Target, a DUF3168 domain-containing protein: MTIQSEVRAPLATALAGVTASVYQSPPETIIAPACVIVSDSPYMESTLINGAVTKVKINFIISAVVAYNNNAGALDGLEQLCIQILGAMPAGYVVGVVERPTIMNVGTGSFLMSDISVSTYYTQENN

Starting antibody Fv: VH: QVQLQESGPGLVKPSETLSLTCTVSGFSVSKNYWHWVRQAPGKGLEWLGVIFSTGKTIYNTPFTSRLTISVDTSKNQFSLKLSSVTAADTAVYYCARADPIYFDHWGQGTLVTVSS VL: EIVLTQSPDFQSVTPKEKVTITCRASQSIYSNLHWYQQKPDQSPKLLIKHASTLLSGIPSRFSGSGSGTDFTLTINSLEAEDAATYYCQQGEELPFTFGQGTKLEIK

Folding the sequences together gives this model.
Amino acid sequence: MTIQSEVRAPLATALAGVTASVYQSPPETIIAPACVIVSDSPYMESTLINGAVTKVKINFIISAVVAYNNNAGALDGLEQLCIQILGAMPAGYVVGVVERPTIMNVGTGSFLMSDISVSTYYTQENN
Amino acid sequence: QVQLQESGPGLVKPSETLSLTCTVSGFSVSKNYWHWVRQAPGKGLEWLGVIFSTGKTIYNTPFTSRLTISVDTSKNQFSLKLSSVTAADTAVYYCARADPIYFDHWGQGTLVTVSS
Amino acid sequence: EIVLTQSPDFQSVTPKEKVTITCRASQSIYSNLHWYQQKPDQSPKLLIKHASTLLSGIPSRFSGSGSGTDFTLTINSLEAEDAATYYCQQGEELPFTFGQGTKLEIK
């Protein structure tokens, strides 16, 4: 069992249901609307470690990203995407805060984005 | 406690539309991930597609032009429509729930035969 | 799409013997491989998730191993009720895919 197969892949699959491109890491070229999964800081926090079991809290940022064309519709689009992301979280996830929208410029393109804090637990039996 | 049950006609004529419904009990269809999988007689399992709580669908590539999956939250059901069927679409059709990357609940399956 | 190849396609086995079924993925799927048992005229039943985690109620004679591209389902001391077709399934990416199946018969 691995964190990729039990945590990251299920999260990416669950988020495939939002009306956006899903990226498991920041891409060189982003196609908005987008949902980008990023490791948070701290990434892992130990909660229970003994001879039989290791348990960690794993923290992610999900960045909701929409195209920004200097219009009020971008904020509405971002808000709708954030609500979709919150509703798409798999069982066992805790949703934290949705940070304020910020503008990000990449090349000639502008984006409006918000970071969403989420976390879950991962348990592995020690052999 | 979570149960899935397929229903619909067992016989469909070629070129017509195959239509099935999955009734979900013990769990809300507006949550989780609802799939259709089929199995031709004597053959293996073939994934058809999924519908998410947002109403977004993702279909297996060969079916993108013929397949529609939809949900009816008032009846706690989700449905399959496969248009322009041929004898190759004869199969047992299963509805299934994923969590979210493996199938933890399956319907009992219903055979649909495509024949003149 | 990720192709899963099972081996063997068919095996006739004496009760109480050890059975090994393999599943090979066309690219790494880490541990995101799941095993199902399907008895005649029944729906598939999940046996093992995440390559090696047995579901509650599954007999301990079943075990799974592997990671990356090569995976194994093992039945230690086969029983008559284990006569069935076994499928592997990857959940790493959509579309989900299944192996072609391995049919076990009891001699």

The site spans helical and loop residues, mostly near the target's N-terminus. Heavy-chain Tyr33, Phe52, Thr54 and Lys56 together cover target Ala14, Ala16, Gly17, Val18 and Gln84. Heavy-chain Pro100 and Ile101 meet target Pro10, with Ile101 also reaching target Thr13. The light chain contacts target Gln4, Ser5 and Glu6.

Numbering is sequential along each chain. All structures and binding effects here are computed predictions, not measurements.

## Candidate 1

The mutations are heavy-chain T54S/light-chain S31H; predicted binding is diminished. In CDR-H2, Thr54 hydrogen-bonds to the target Gly17 backbone and rests against target Gly17 and Gln84, while light-chain Ser31 only grazes the target's N-terminus. One site loses a methyl and the other gains a ring, but the variant cannot be placed reliably, leaving the cause open. The starting Fv remains the working design.

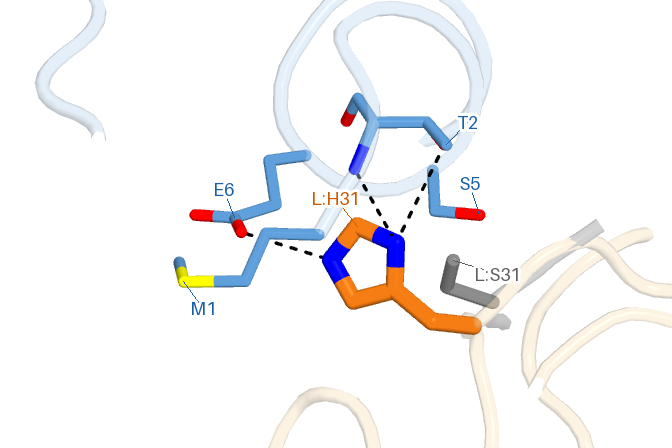
Light-chain S31H, with the old side chain gray, the new one orange, and target Met1, Thr2, Ser5 and Glu6 blue. Throughout, dashed lines are the polar contacts of just the one model drawn; the discussion ignores those that don't recur across predictions.

## Candidate 2

For heavy-chain P100I, the computed result is a gain in binding over the working design. Proline at this CDR-H3 position touches only target Pro10. Isoleucine adds target Thr13, Ala14 and Pro90, and light-chain Phe96 now meets target Thr13. The branched side chain probably fills a largely nonpolar patch that proline leaves uncovered. P100I is carried forward.

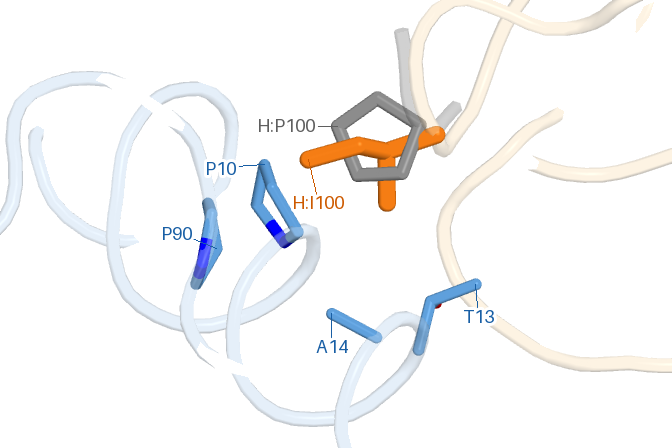
Heavy-chain P100I with target Pro10, Thr13, Ala14 and Pro90.

## Candidate 3

Carrying heavy-chain F52W/light-chain S31K, the binder is predicted to be impaired relative to the working design. Tryptophan keeps phenylalanine's packing against target Ala16 and Gly17 and adds hydrogen bonds to the backbone of target Thr13 and Ala14. Lysine reaches target Met1 and Thr2, and a bond from its backbone replaces serine's hydrogen bond to target Ser5. These added contacts do not explain the loss. Neither mutation is kept.

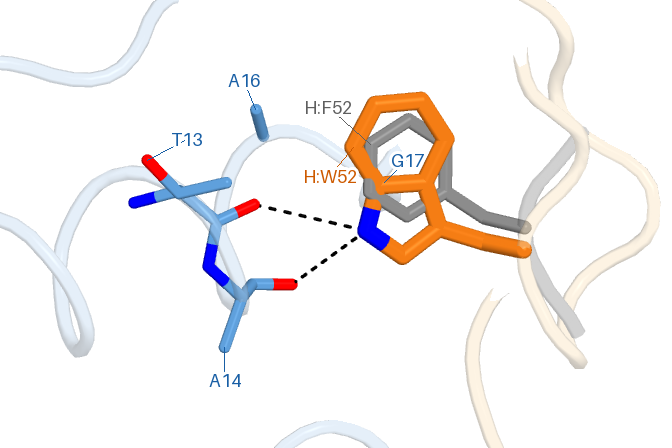
Heavy-chain F52W with target Thr13, Ala14, Ala16 and Gly17.

## Candidate 4

The heavy-chain I100P/I101T variant is expected to bind more weakly than the working design. Restoring proline gives up target Thr13, Ala14 and Pro90, which probably undoes the earlier gain. Threonine retains isoleucine's contacts with target Pro10 and Thr13, and its own effect is unresolved. New backbone hydrogen bonds from light-chain Ser31 and Asn32 to target Ser5 apparently do not compensate. The pair is dropped.

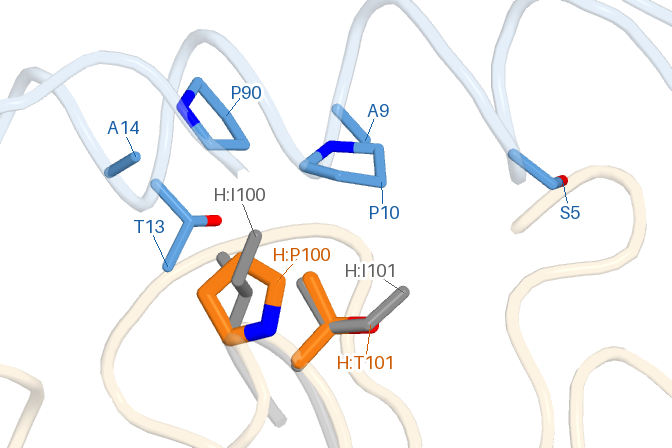
Heavy-chain I100P/I101T with target Pro10, Thr13, Ala14 and Pro90.

## Candidate 5

The binder with light-chain S31D roughly matches the working design in predicted binding. Serine hydrogen-bonds to target Ser5; aspartate also bonds to target Thr2 and the backbone of target Met1 and Thr2. Light-chain Phe96 loses target Thr13. The cost of stripping water from a carboxylate may offset the new bonds. Serine stays.

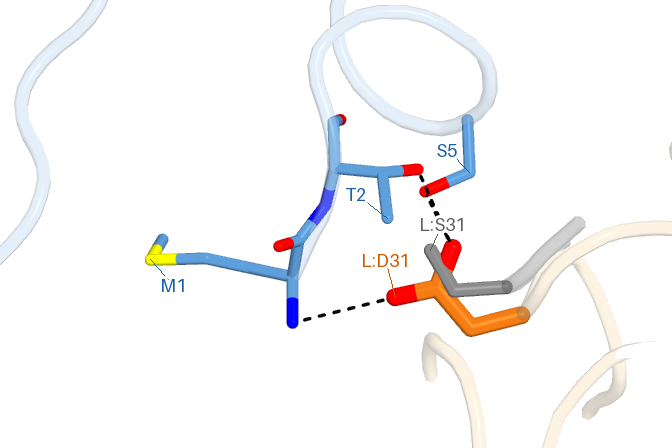
Light-chain S31D with target Met1, Thr2 and Ser5.

## Candidate 6

With light-chain S31M, the binder is expected to hold the target about as avidly as the working design. Methionine exchanges the hydrogen bond to target Ser5 for packing against target Met1 and Thr2, seemingly an even trade. The mutation is not adopted.

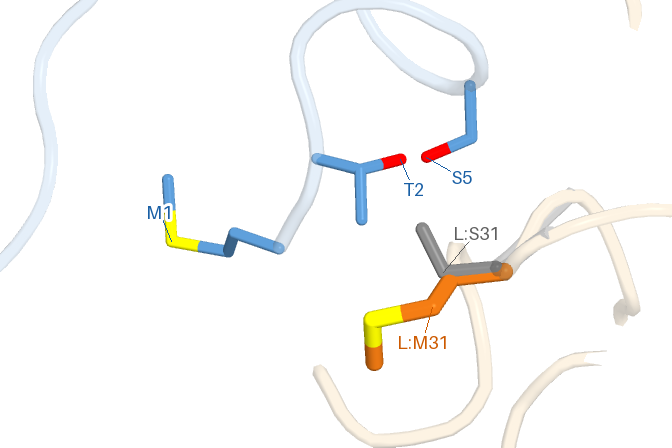
Light-chain S31M with target Met1, Thr2 and Ser5.

## Candidate 7

The mutations are heavy-chain I100L/light-chain Y30R; modelled binding is greatly diminished. In the working design, heavy-chain Ile100 covers the patch around target Pro10, and light-chain Tyr30 lies against target Gln4. Shifted branching or the exchange of a ring for a charge could be responsible, but no dependable bound structure emerges. Both are discarded.

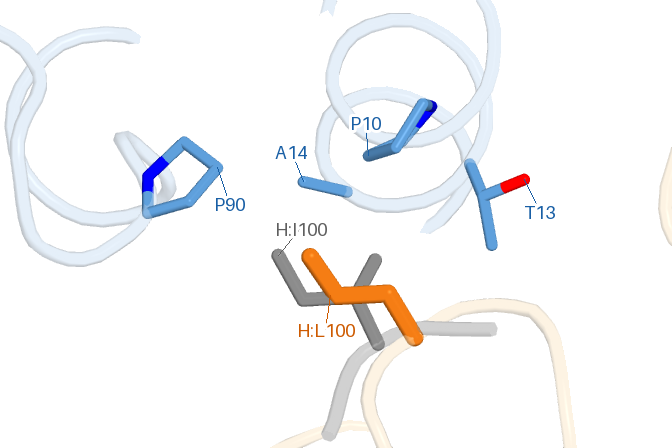
Heavy-chain I100L with target Pro10, Thr13, Ala14 and Pro90.

## Candidate 8

For heavy-chain I100Y, the prediction is a loss of binding relative to the working design. Tyrosine keeps target Pro10, Ala14 and Pro90 but misses target Thr13, as do heavy-chain Ile101 and light-chain Phe96. Light-chain Ser31 also loses its bond to target Ser5. A large, flat ring seems to fit poorly enough to disturb its neighbours, and isoleucine stays.

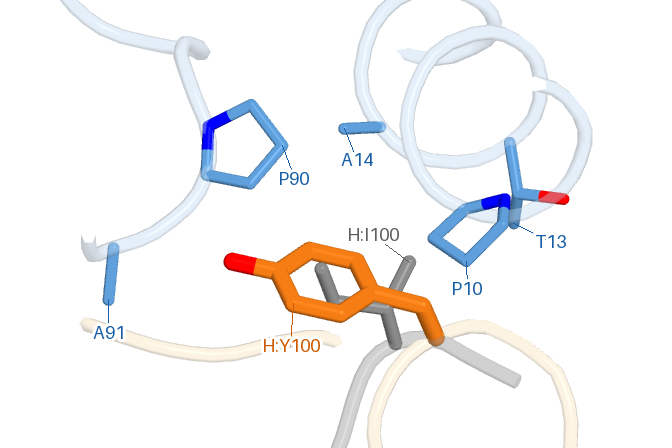
Heavy-chain I100Y with target Pro10, Thr13, Ala14 and Pro90.

## Candidate 9

Carrying heavy-chain T54V/light-chain S31D, the binder has poorer computed binding than the working design. Aspartate repeats its bonds to the target's N-terminus, and light-chain His50 gains one to target Ser5. Since S31D alone is about neutral, T54V is the likelier cause. Valine lacks threonine's hydroxyl and offers no extra reach: it loses the bond to target Gly17, which it now merely brushes, and the contact with target Gln84. Neither mutation is retained.

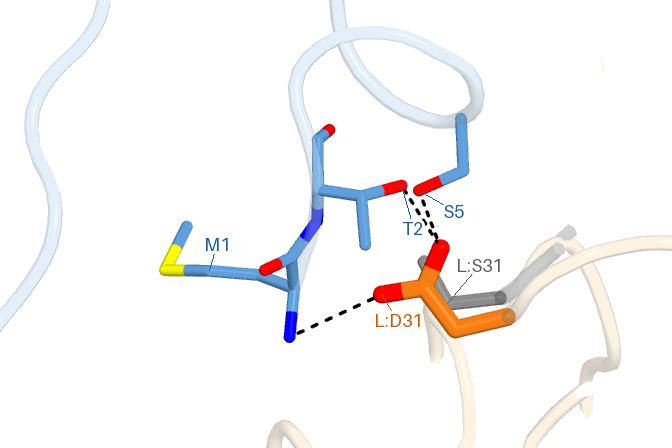
Light-chain S31D beside target Met1, Thr2 and Ser5.

## Candidate 10

The heavy-chain I101L/light-chain E92N variant is expected to show weaker binding than the working design. Leucine keeps target Pro10 and Thr13 and adds target Ala9, but the shorter, neutral asparagine loses glutamate's hydrogen bond to target Gln4. Light-chain Ser31 also loses its bond to target Ser5, and light-chain Phe96 leaves target Thr13. Either mutation could be responsible, and both are dropped.

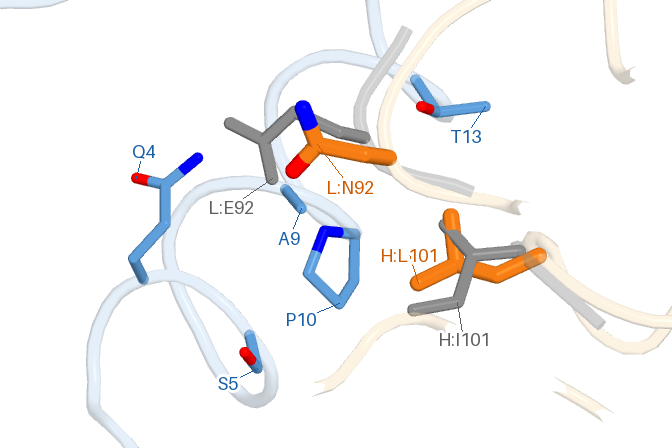
Heavy-chain I101L/light-chain E92N with target Gln4, Ala9, Pro10 and Thr13.

## Candidate 11

The binder with heavy-chain F52I falls far below the working design in predicted binding. Phenylalanine lies across target Ala16 and Gly17, where small residues leave the backbone accessible. Isoleucine probably cannot reproduce that broad, flat contact, though the variant's placement is too uncertain to confirm this. Phenylalanine stays.

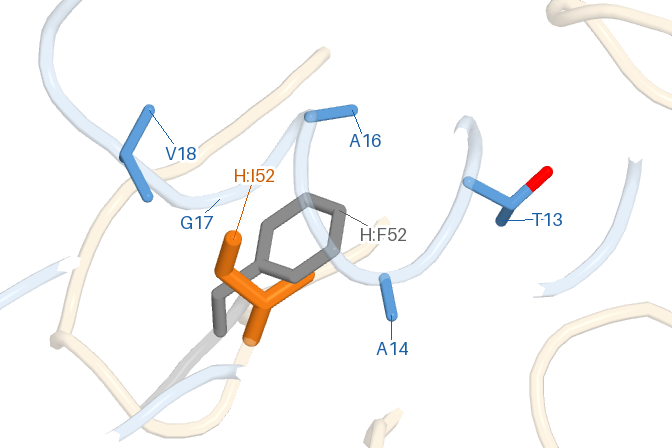
Heavy-chain F52I, laid onto the earlier design's pose, with target Ala14, Ala16 and Gly17.

## Candidate 12

With heavy-chain S53P/light-chain L33V, the binder is predicted to bind more avidly than the working design. Neither position touches the target consistently, before or after. Nearby, heavy-chain Phe52 gains target Ala14, heavy-chain Thr54 gains target Ala88, and the light-chain Ser31 backbone bonds to target Ser5, while light-chain Phe96 loses target Thr13. Proline may stiffen CDR-H2 and valine may reseat CDR-L1, but their effects cannot be separated. Both are carried forward.

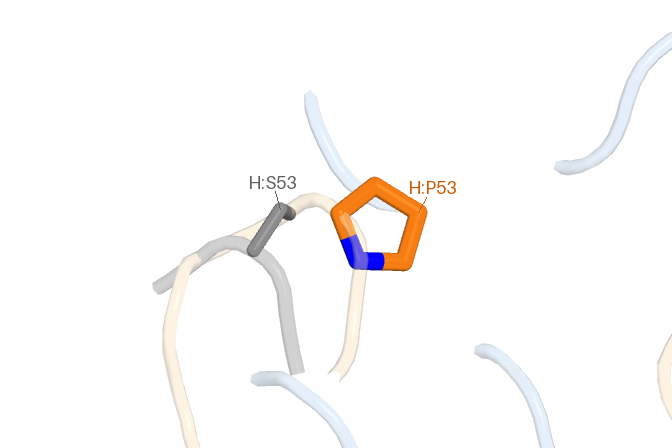
Heavy-chain S53P, with no target residue close enough to be drawn.

## Candidate 13

The mutations are heavy-chain F52W/I100M; computed binding is sharply diminished. The replaced residues together cover target Pro10, Thr13, Ala14, Ala16, Gly17 and Pro90. A bulkier ring and a more flexible chain might disrupt that packing, but there is no trustworthy model of the complex to check. The working design is unchanged.

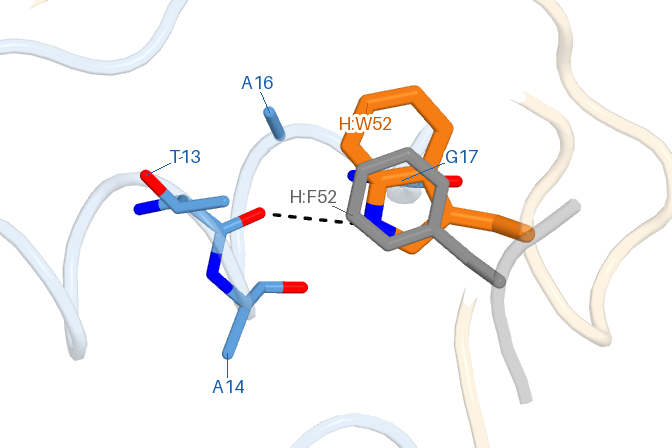
Heavy-chain F52W beside target Thr13, Ala14, Ala16 and Gly17.

## Candidate 14

For heavy-chain K56N, modelled binding is near parity with the working design. Lysine hydrogen-bonds to the backbone of target Ala16 and Val18. Asparagine bonds instead to target Thr19 and the target Gly17 backbone, so one set of polar contacts appears to replace another. Lysine stays.

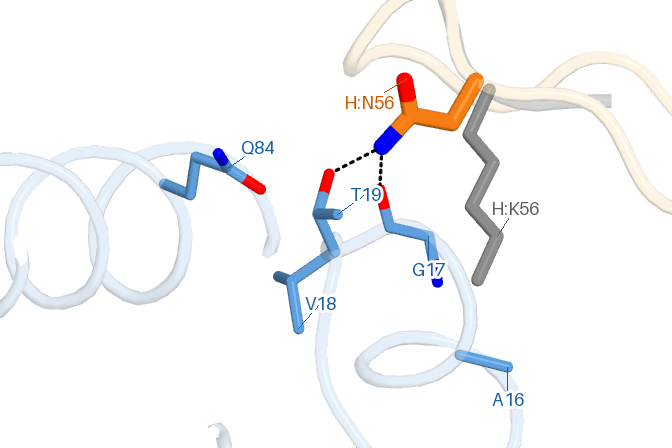
Heavy-chain K56N with target Ala16, Gly17, Val18 and Thr19.

## Candidate 15

Carrying heavy-chain T54L/light-chain S31E, the binder improves on the working design in predicted binding. Leucine gives up threonine's bond to target Gly17 but settles against target Gln84, Gly87 and Ala88, plausibly reaching a helix that valine cannot. Glutamate keeps a hydrogen bond to target Ser5 and adds a bond and packing at target Thr2. Neither mutation is tested alone, so the gain belongs to the pair. Both are kept.

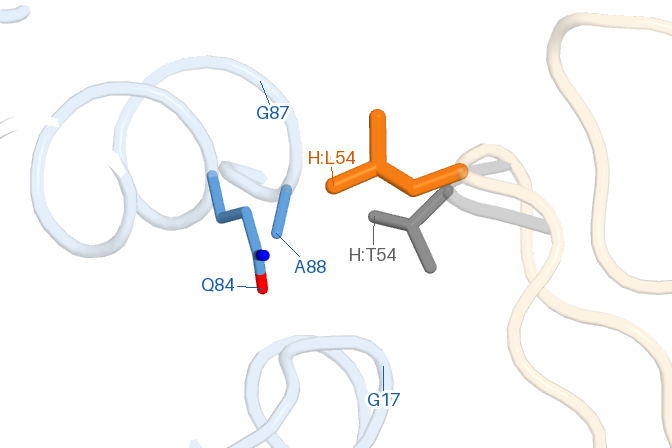
Heavy-chain T54L with target Gly17, Gln84, Gly87 and Ala88.

## Final design

The best design combines heavy-chain S53P/T54L/P100I with light-chain S31E/L33V. Its interface is modelled with confidence, and its predicted binding is far better than that of the starting Fv.

Final sequence: VH: QVQLQESGPGLVKPSETLSLTCTVSGFSVSKNYWHWVRQAPGKGLEWLGVIFPLGKTIYNTPFTSRLTISVDTSKNQFSLKLSSVTAADTAVYYCARADIIYFDHWGQGTLVTVSS VL: EIVLTQSPDFQSVTPKEKVTITCRASQSIYENVHWYQQKPDQSPKLLIKHASTLLSGIPSRFSGSGSGTDFTLTINSLEAEDAATYYCQQGEELPFTFGQGTKLEIK

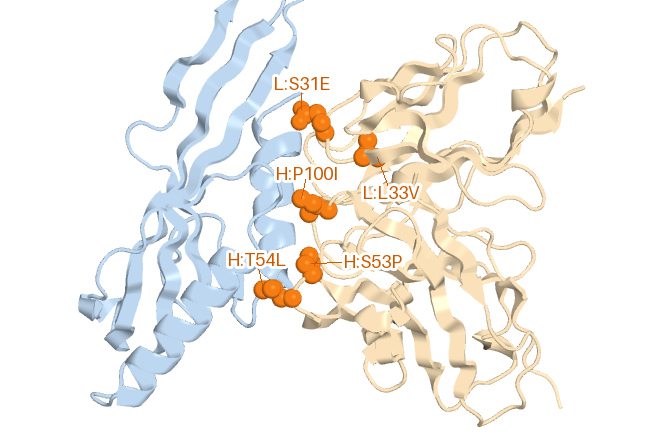
The final complex, with the target pale blue, the binder pale orange and the mutated side chains as orange spheres.

## What the target wants

The predictions favor a closely fitted, nonpolar heavy-chain core: Ile100 and Ile101 over the patch around target Pro10 and Thr13, and Phe52 over target Ala14, Ala16 and Gly17. Single mutations support Ile100 and Phe52 most directly. Heavy-chain Leu54, against the target Gln84 helix, and heavy-chain Pro53 are favored alongside light-chain Glu31 and Val33, respectively.

The edges look more tolerant. Heavy-chain position 56 accepts lysine or asparagine as a partner for the target backbone, and light-chain position 31 accepts serine, an acid or methionine. Extra hydrogen bonds there need not improve predicted binding.

On the heavy chain, the predictions argue against isoleucine at 52, proline or tyrosine at 100, and probably valine at 54. Heavy-chain Trp52, Leu100 and Met100, and replacements of heavy-chain Ile101 or light-chain Tyr30 and Glu92, appear only in losing pairs, so the case for avoiding them is less certain.